Scientist: The starting design is a 67-residue minibinder against a DUF4440 domain-containing protein from Bacillaceae.

The target's sequence is: MKEIALKEHLYVLEEKLLQSDVRKSVIELEELLAHDFVEFGSSGGVFNKEITIGRLPNEETVGEMTITDFEIKLLAPHIVLTTFRLLKHKSMEYSLRSSIWKLTGEQWQMIFHQGTLSSN

The binder's sequence is: SRQEEIIAAVAEQIREVASAVPPQVQKNFLEQMRDVVSNGELSDARKIRLLEVHLRAARIEKARYAQ

How does it sit?

Colleague: Every structure and outcome here is a computed prediction, not a measurement. The binder lays its second and third helices against a mostly helical patch. From helix 2, V25 rests on target N58, N28 hydrogen bonds to target N58 and the P57 backbone, Q32 touches target P57 and hydrogen bonds to the K24 backbone, and V36 covers target I27.

From helix 3, L50 lies against target I27 and E30, while R46 and R56 form salt bridges with target E31 and E50, respectively. Binder A57, I60, E61 and R64 follow the target helix that carries E50, I51, I53, G54 and R55.

Scientist: The first trial changes the binder's E to R at position 5, Q to R at position 26 and L to I at position 50. What happens?

Colleague: It ranks far higher and becomes the incumbent, the design that further mutations build on. Binder positions 5 and 26 have no stable target contact before or after. I50 keeps leucine's contacts with target I27 and E30 and adds V26, so its branching may suit that patch. Elsewhere, binder F29 gains contact with target G54, and binder E61 stops packing against target R55, though the two are paired by charge. No single mutation can take the credit.

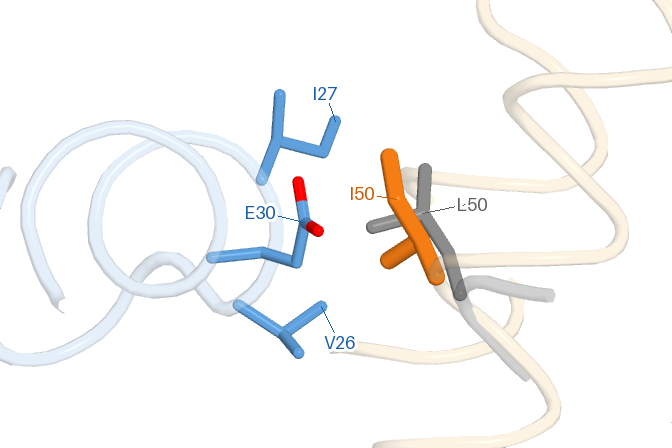
L to I at position 50 beside target V26, I27 and E30, with the old side chain gray, the new one orange and target residues blue. The close-ups each come from a single predicted structure, whose polar contacts are dashed; some don't hold up in repeat predictions, and the text doesn't count them.

Scientist: What about N to L at position 39, E to W at position 61 and R to E at position 64?

Colleague: That ranks far lower, with no reliable placement on the target and so no new contacts to read. In the incumbent, loop residue N39 grazes target I27, E61 touches target G54 and pairs with R55, and R64 lies against that same arginine. Tryptophan removes the salt bridge and adds bulk, which may contribute.

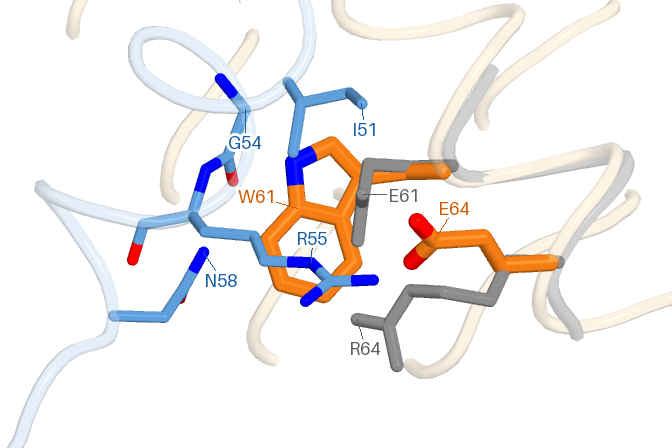
E to W at position 61 and R to E at position 64, overlaid on the incumbent's pose, with target I51, G54, R55 and N58.

Scientist: And E to D at position 61 alone?

Colleague: It is predicted to be severely damaging, leaving the binder's placement uncertain. Aspartate keeps the charge but is one carbon shorter. I infer that this helix 3 position needs glutamate's reach to meet target G54 and R55.

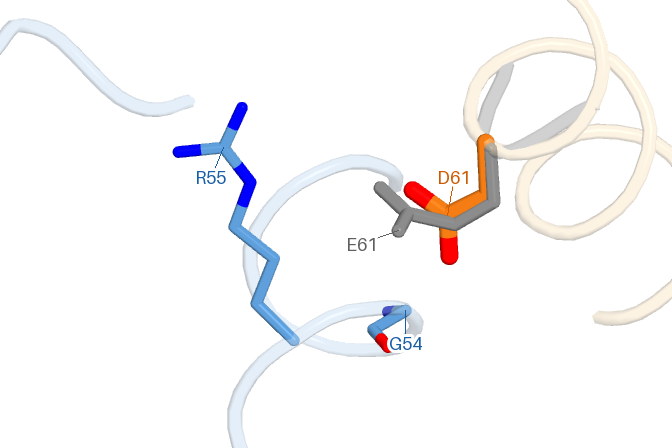
E to D at position 61, overlaid on the incumbent's pose, with target G54 and R55.

Scientist: How does L to F at position 42 fare with I to F at position 50 and V to E at position 53?

Colleague: It underperforms heavily in silico, and no dependable complex emerges. The incumbent's loop residue L42 joins I50 around target I27, while V53 lightly touches target E30, K49, E50 and I53. Two rings could crowd the hydrophobic patch, and a new glutamate could be repelled by the target's two, but this trial cannot separate those effects.

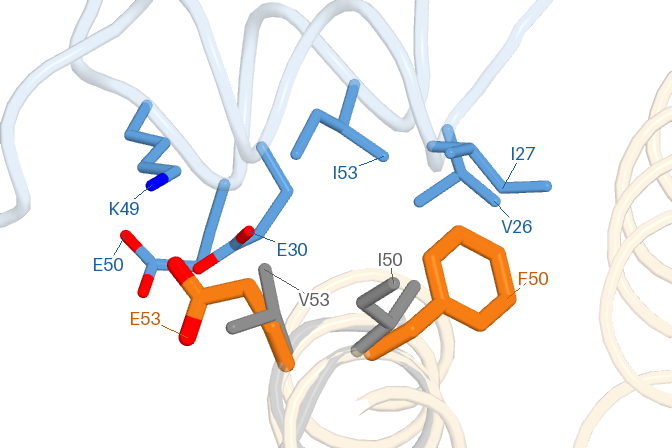
I to F at position 50 and V to E at position 53, overlaid on the incumbent's pose, with target V26, I27, E30, K49, E50 and I53.

Scientist: What does V to T at position 25 do?

Colleague: It ranks lower. Both side chains rest on target N58 from helix 2, so the contacts don't explain the drop. Threonine replaces a methyl with a hydroxyl, and the site may prefer a nonpolar group.

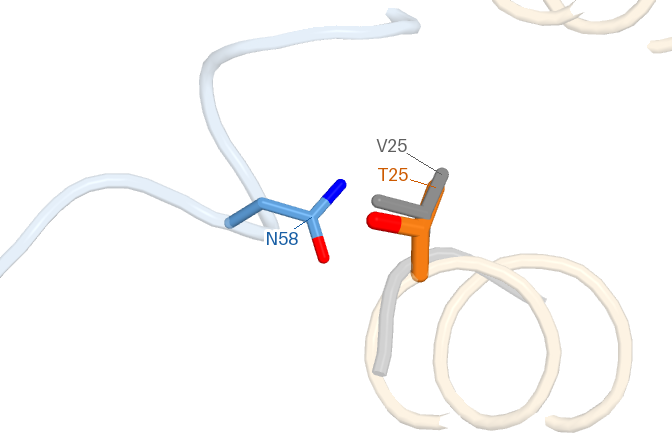
V to T at position 25, with target N58.

Scientist: Suppose we take N to S at position 28, N to V at position 39 and R to A at position 56?

Colleague: The variant falls far below the incumbent and cannot be placed with confidence. Serine may be too short for N28's hydrogen bonds to target P57 and N58, and alanine cannot replace R56's salt bridge to target E50. Binder N39 has only a glancing contact with target I27 to lose.

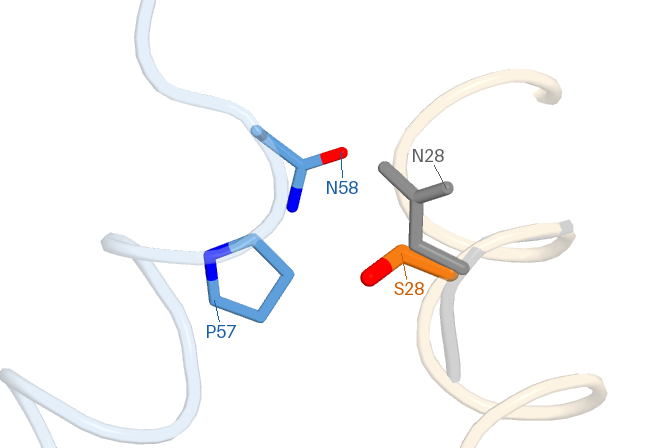
N to S at position 28, overlaid on the incumbent's pose, with target P57 and N58.

Scientist: What comes of V to R at position 53 with E to D at position 61?

Colleague: It ranks much lower, with an unreliable arrangement. Arginine puts a long, charged chain where binder V53 only brushes the target, near K49 and two glutamates. But aspartate at binder position 61 is already very damaging alone, so we learn little about the arginine.

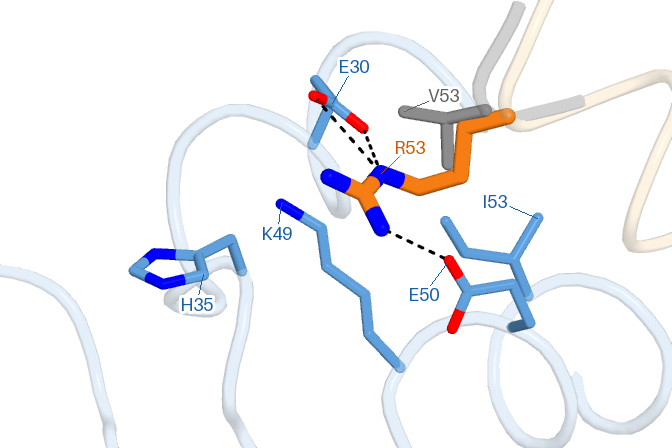
V to R at position 53, with target E30, H35, K49, E50 and I53.

Scientist: And N to K at position 28 with F to E at position 29?

Colleague: The pair is predicted to be highly damaging, and the new contacts are uncertain. Lysine lacks the amide with which binder N28 bonds to target P57 and N58. Binder F29 lies on target G54, where the absence of a side chain lets a ring approach the backbone. A charge would plausibly sit poorly there.

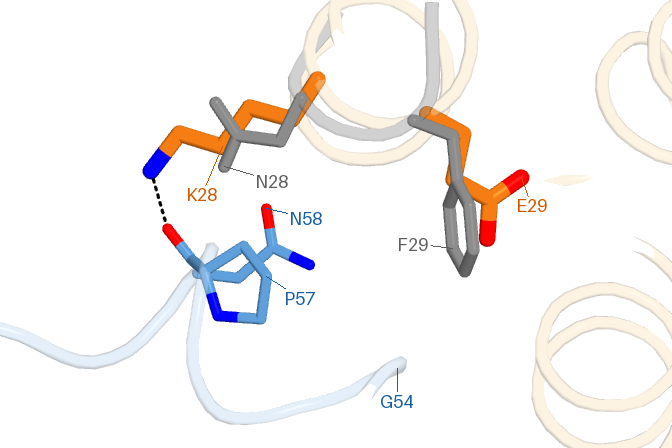
N to K at position 28 and F to E at position 29, with target G54, P57 and N58.

Scientist: How about R to N at position 46?

Colleague: That one mutation greatly underperforms in silico, yielding no trustworthy pose. Binder R46 reaches from helix 3 to form a salt bridge with target E31. Asparagine is shorter and neutral, which suggests that charge, reach or both matter here.

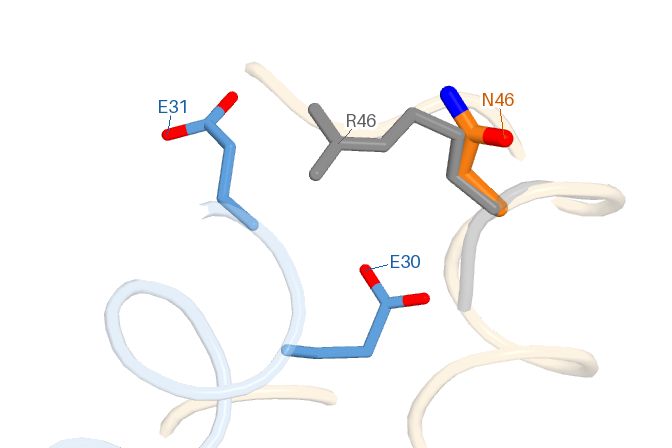
R to N at position 46, overlaid on the incumbent's pose, with target E30 and E31.

Scientist: What happens with V to L at position 21?

Colleague: It outperforms the incumbent in silico and takes its place. Neither residue makes a lasting target contact from this binder loop, so the interface offers no direct explanation. Leucine might help the binder's own packing, but that is a guess.

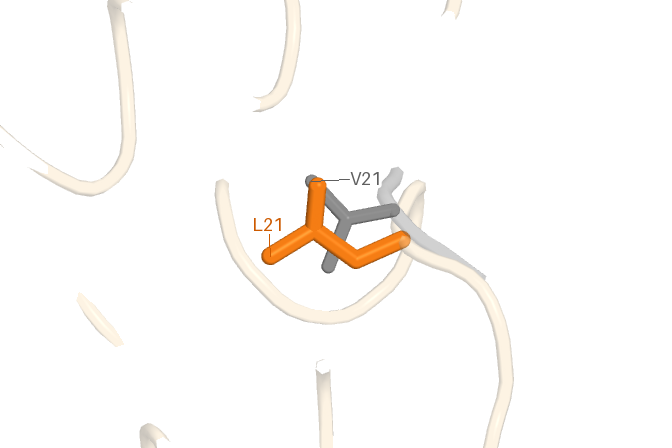
V to L at position 21, with no target residue close enough to draw.

Scientist: And S to T at position 43 with I to V at position 50?

Colleague: They are predicted to be tolerated, ranking about level, and the incumbent stays. Binder loop position 43 has no consistent target contact either way. V50 touches target V26, I27 and E30 just as I50 does. Both branch close to the backbone, which may be the useful feature.

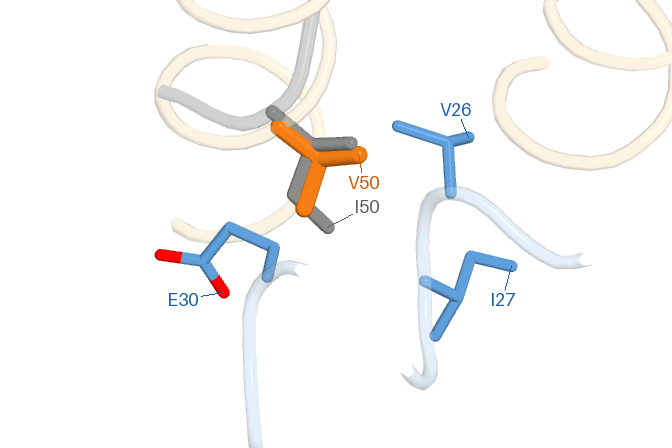
I to V at position 50, with target V26, I27 and E30.

Scientist: What about Q to H at position 24, I to F at position 50 and R to E at position 64?

Colleague: This trial ranks far lower, without a convincing docked structure. Binder Q24 only skims target N58, whereas I50 sits against target V26, I27 and E30, where a ring may be too large. Glutamate at binder position 64 would seem to suit target R55 better than arginine does, but any benefit is invisible in this combination.

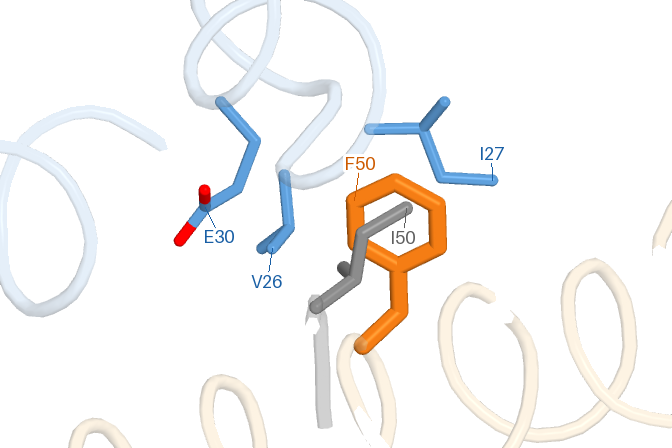
I to F at position 50, with target V26, I27 and E30.

Scientist: Then R to H at position 56 with R to D at position 64?

Colleague: It underperforms by a wide margin in silico, and its placement is unresolved. Histidine, shorter and mostly neutral, is unlikely to preserve R56's salt bridge to target E50. Aspartate removes a like charge beside target R55, but also the long chain that lies against it. Either loss could matter.

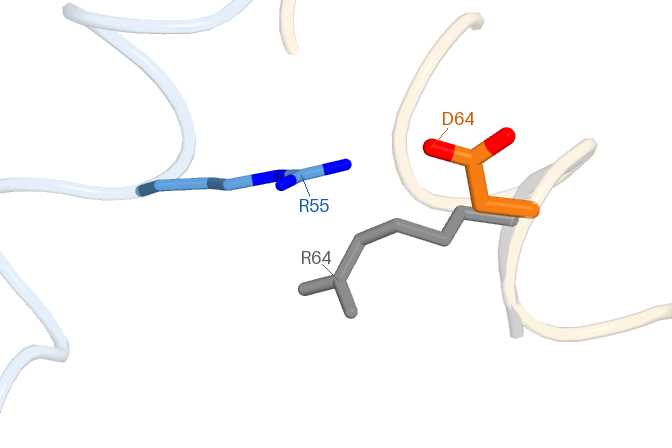
R to D at position 64, overlaid on the incumbent's pose, with target R55.

Scientist: How does V to L at position 36 fare?

Colleague: It is predicted to be strongly damaging, with no well-defined complex. Binder V36 meets target I27 from helix 2. Leucine is also hydrophobic but longer and differently branched, so I suspect there is little spare room.

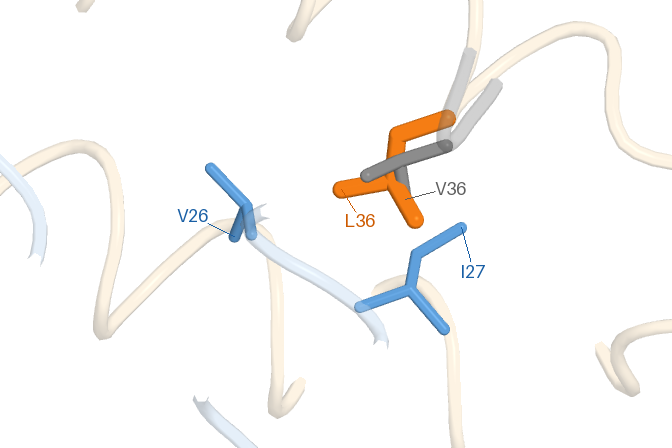
V to L at position 36, with target V26 and I27.

Scientist: And H to F at position 54?

Colleague: It ranks about the same and is not carried forward. Histidine touches target V26 from helix 3, and phenylalanine reaches target I53 as well. Binder Q32 gains a hydrogen bond to the target's V26 backbone and loses contact with P57. These shifts bring no clear net benefit.

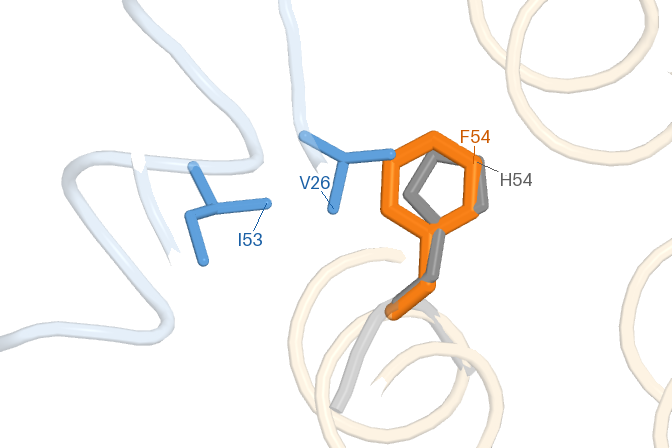
H to F at position 54, with target V26 and I53.

Scientist: What follows from N to Y at position 28, R to H at position 46 and R to I at position 56?

Colleague: The design ranks much lower and has no credible pose. Tyrosine may not fit where binder N28 hydrogen bonds to target N58, and isoleucine gives up the salt bridge to target E50. In this incumbent, R46 only grazes target I27, E30 and E31, so its share is especially hard to judge.

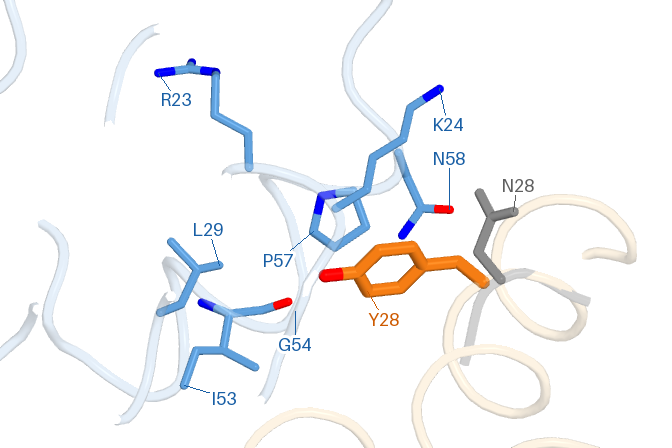
N to Y at position 28, overlaid on the incumbent's pose, with target R23, K24, L29, I53, G54, P57 and N58.

Scientist: How about L to N at position 42, R to K at position 46 and V to I at position 53?

Colleague: Together they are predicted to be very damaging, and the binder's position becomes doubtful. Asparagine puts a polar group where L42 covers target I27. Lysine keeps the charge near target E30 and E31 but changes its geometry, and isoleucine adds bulk where V53 brushes target E50 and I53. Any of these could be responsible.

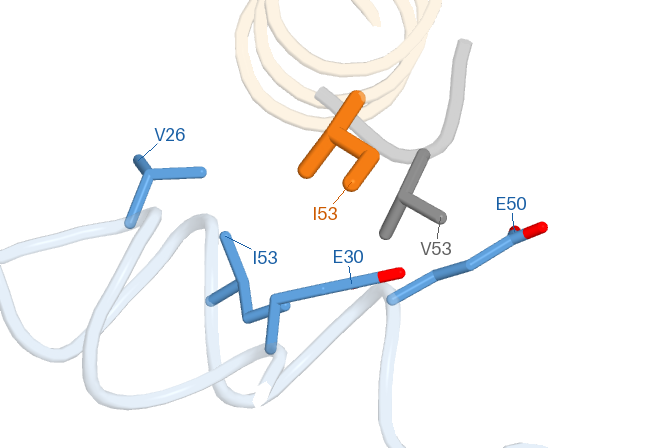
V to I at position 53, with target V26, E30, E50 and I53.

Scientist: What about M to A at position 33 with H to M at position 54?

Colleague: That is predicted to be advantageous, and it becomes the incumbent. Binder position 33 has no stable target contact in either form. M54 keeps histidine's contact with target V26, where a flexible, nonpolar chain may fit more comfortably. Helix 2's contacts also shift: Q32 leaves target P57, touches S25 and hydrogen bonds to the V26 backbone. Binder N28 now leans on target P57 instead of N58, keeping its hydrogen bond to the latter, and binder V25 loses its contact with target N58. Neither mutation is tested alone.

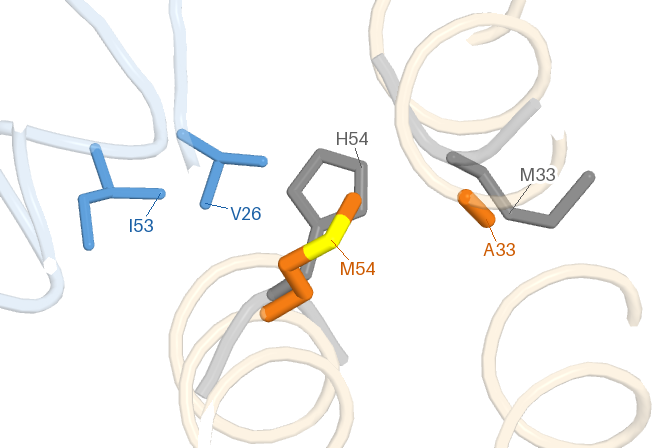
H to M at position 54 and M to A at position 33, with target V26 and I53.

Scientist: And N to L at position 28, R to M at position 49 and R to N at position 64?

Colleague: It ranks far below the incumbent, with no secure placement. Leucine's side chain cannot make N28's hydrogen bond to target N58, methionine cannot make R49's salt bridge to target E30, and asparagine offers less surface than R64 against target R55. The individual costs are unknown.

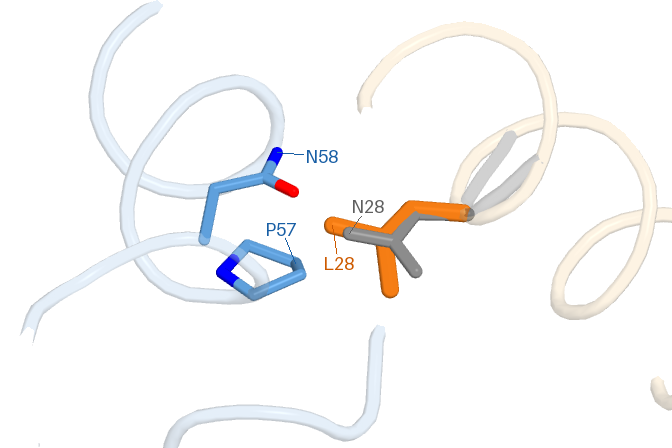
N to L at position 28, overlaid on the incumbent's pose, with target P57 and N58.

Scientist: Which design is best overall?

Colleague: The one carrying E to R at position 5, V to L at position 21, Q to R at position 26, M to A at position 33, L to I at position 50 and H to M at position 54. It ranks far higher than the start, and its interface is confidently predicted.

Its sequence is: SRQERIIAAVAEQIREVASALPPQVRKNFLEQARDVVSNGELSDARKIRILEVMLRAARIEKARYAQ

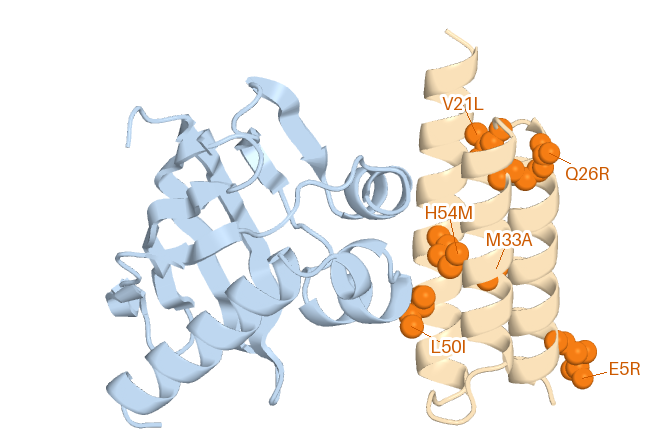
The whole final complex, with the target pale blue, the binder pale orange and side chains that differ from the start as orange spheres.

Scientist: So what does this target want from a binder?

Colleague: The predictions favor closely fitted nonpolar side chains over target V26 and I27: binder V36, L42, M54, and isoleucine or valine at position 50. Around them, they favor long, complementary charges, with binder R46, R49 and R56 facing target E31, E30 and E50, and binder E61 facing target R55. On helix 2, they favor the amides of N28 and Q32 for hydrogen bonds to target N58 and the K24 and V26 backbone, plus the F29 ring over target G54.

The clearest things to avoid come from single mutations in the binder: shortening E61, replacing R46 with a short neutral residue, enlarging V36 and, less severely, making V25 polar. Phenylalanine at position 50 and replacements of N28, L42, V53, R56 or R64 appear only in combinations that rank far lower, so those warnings are less certain.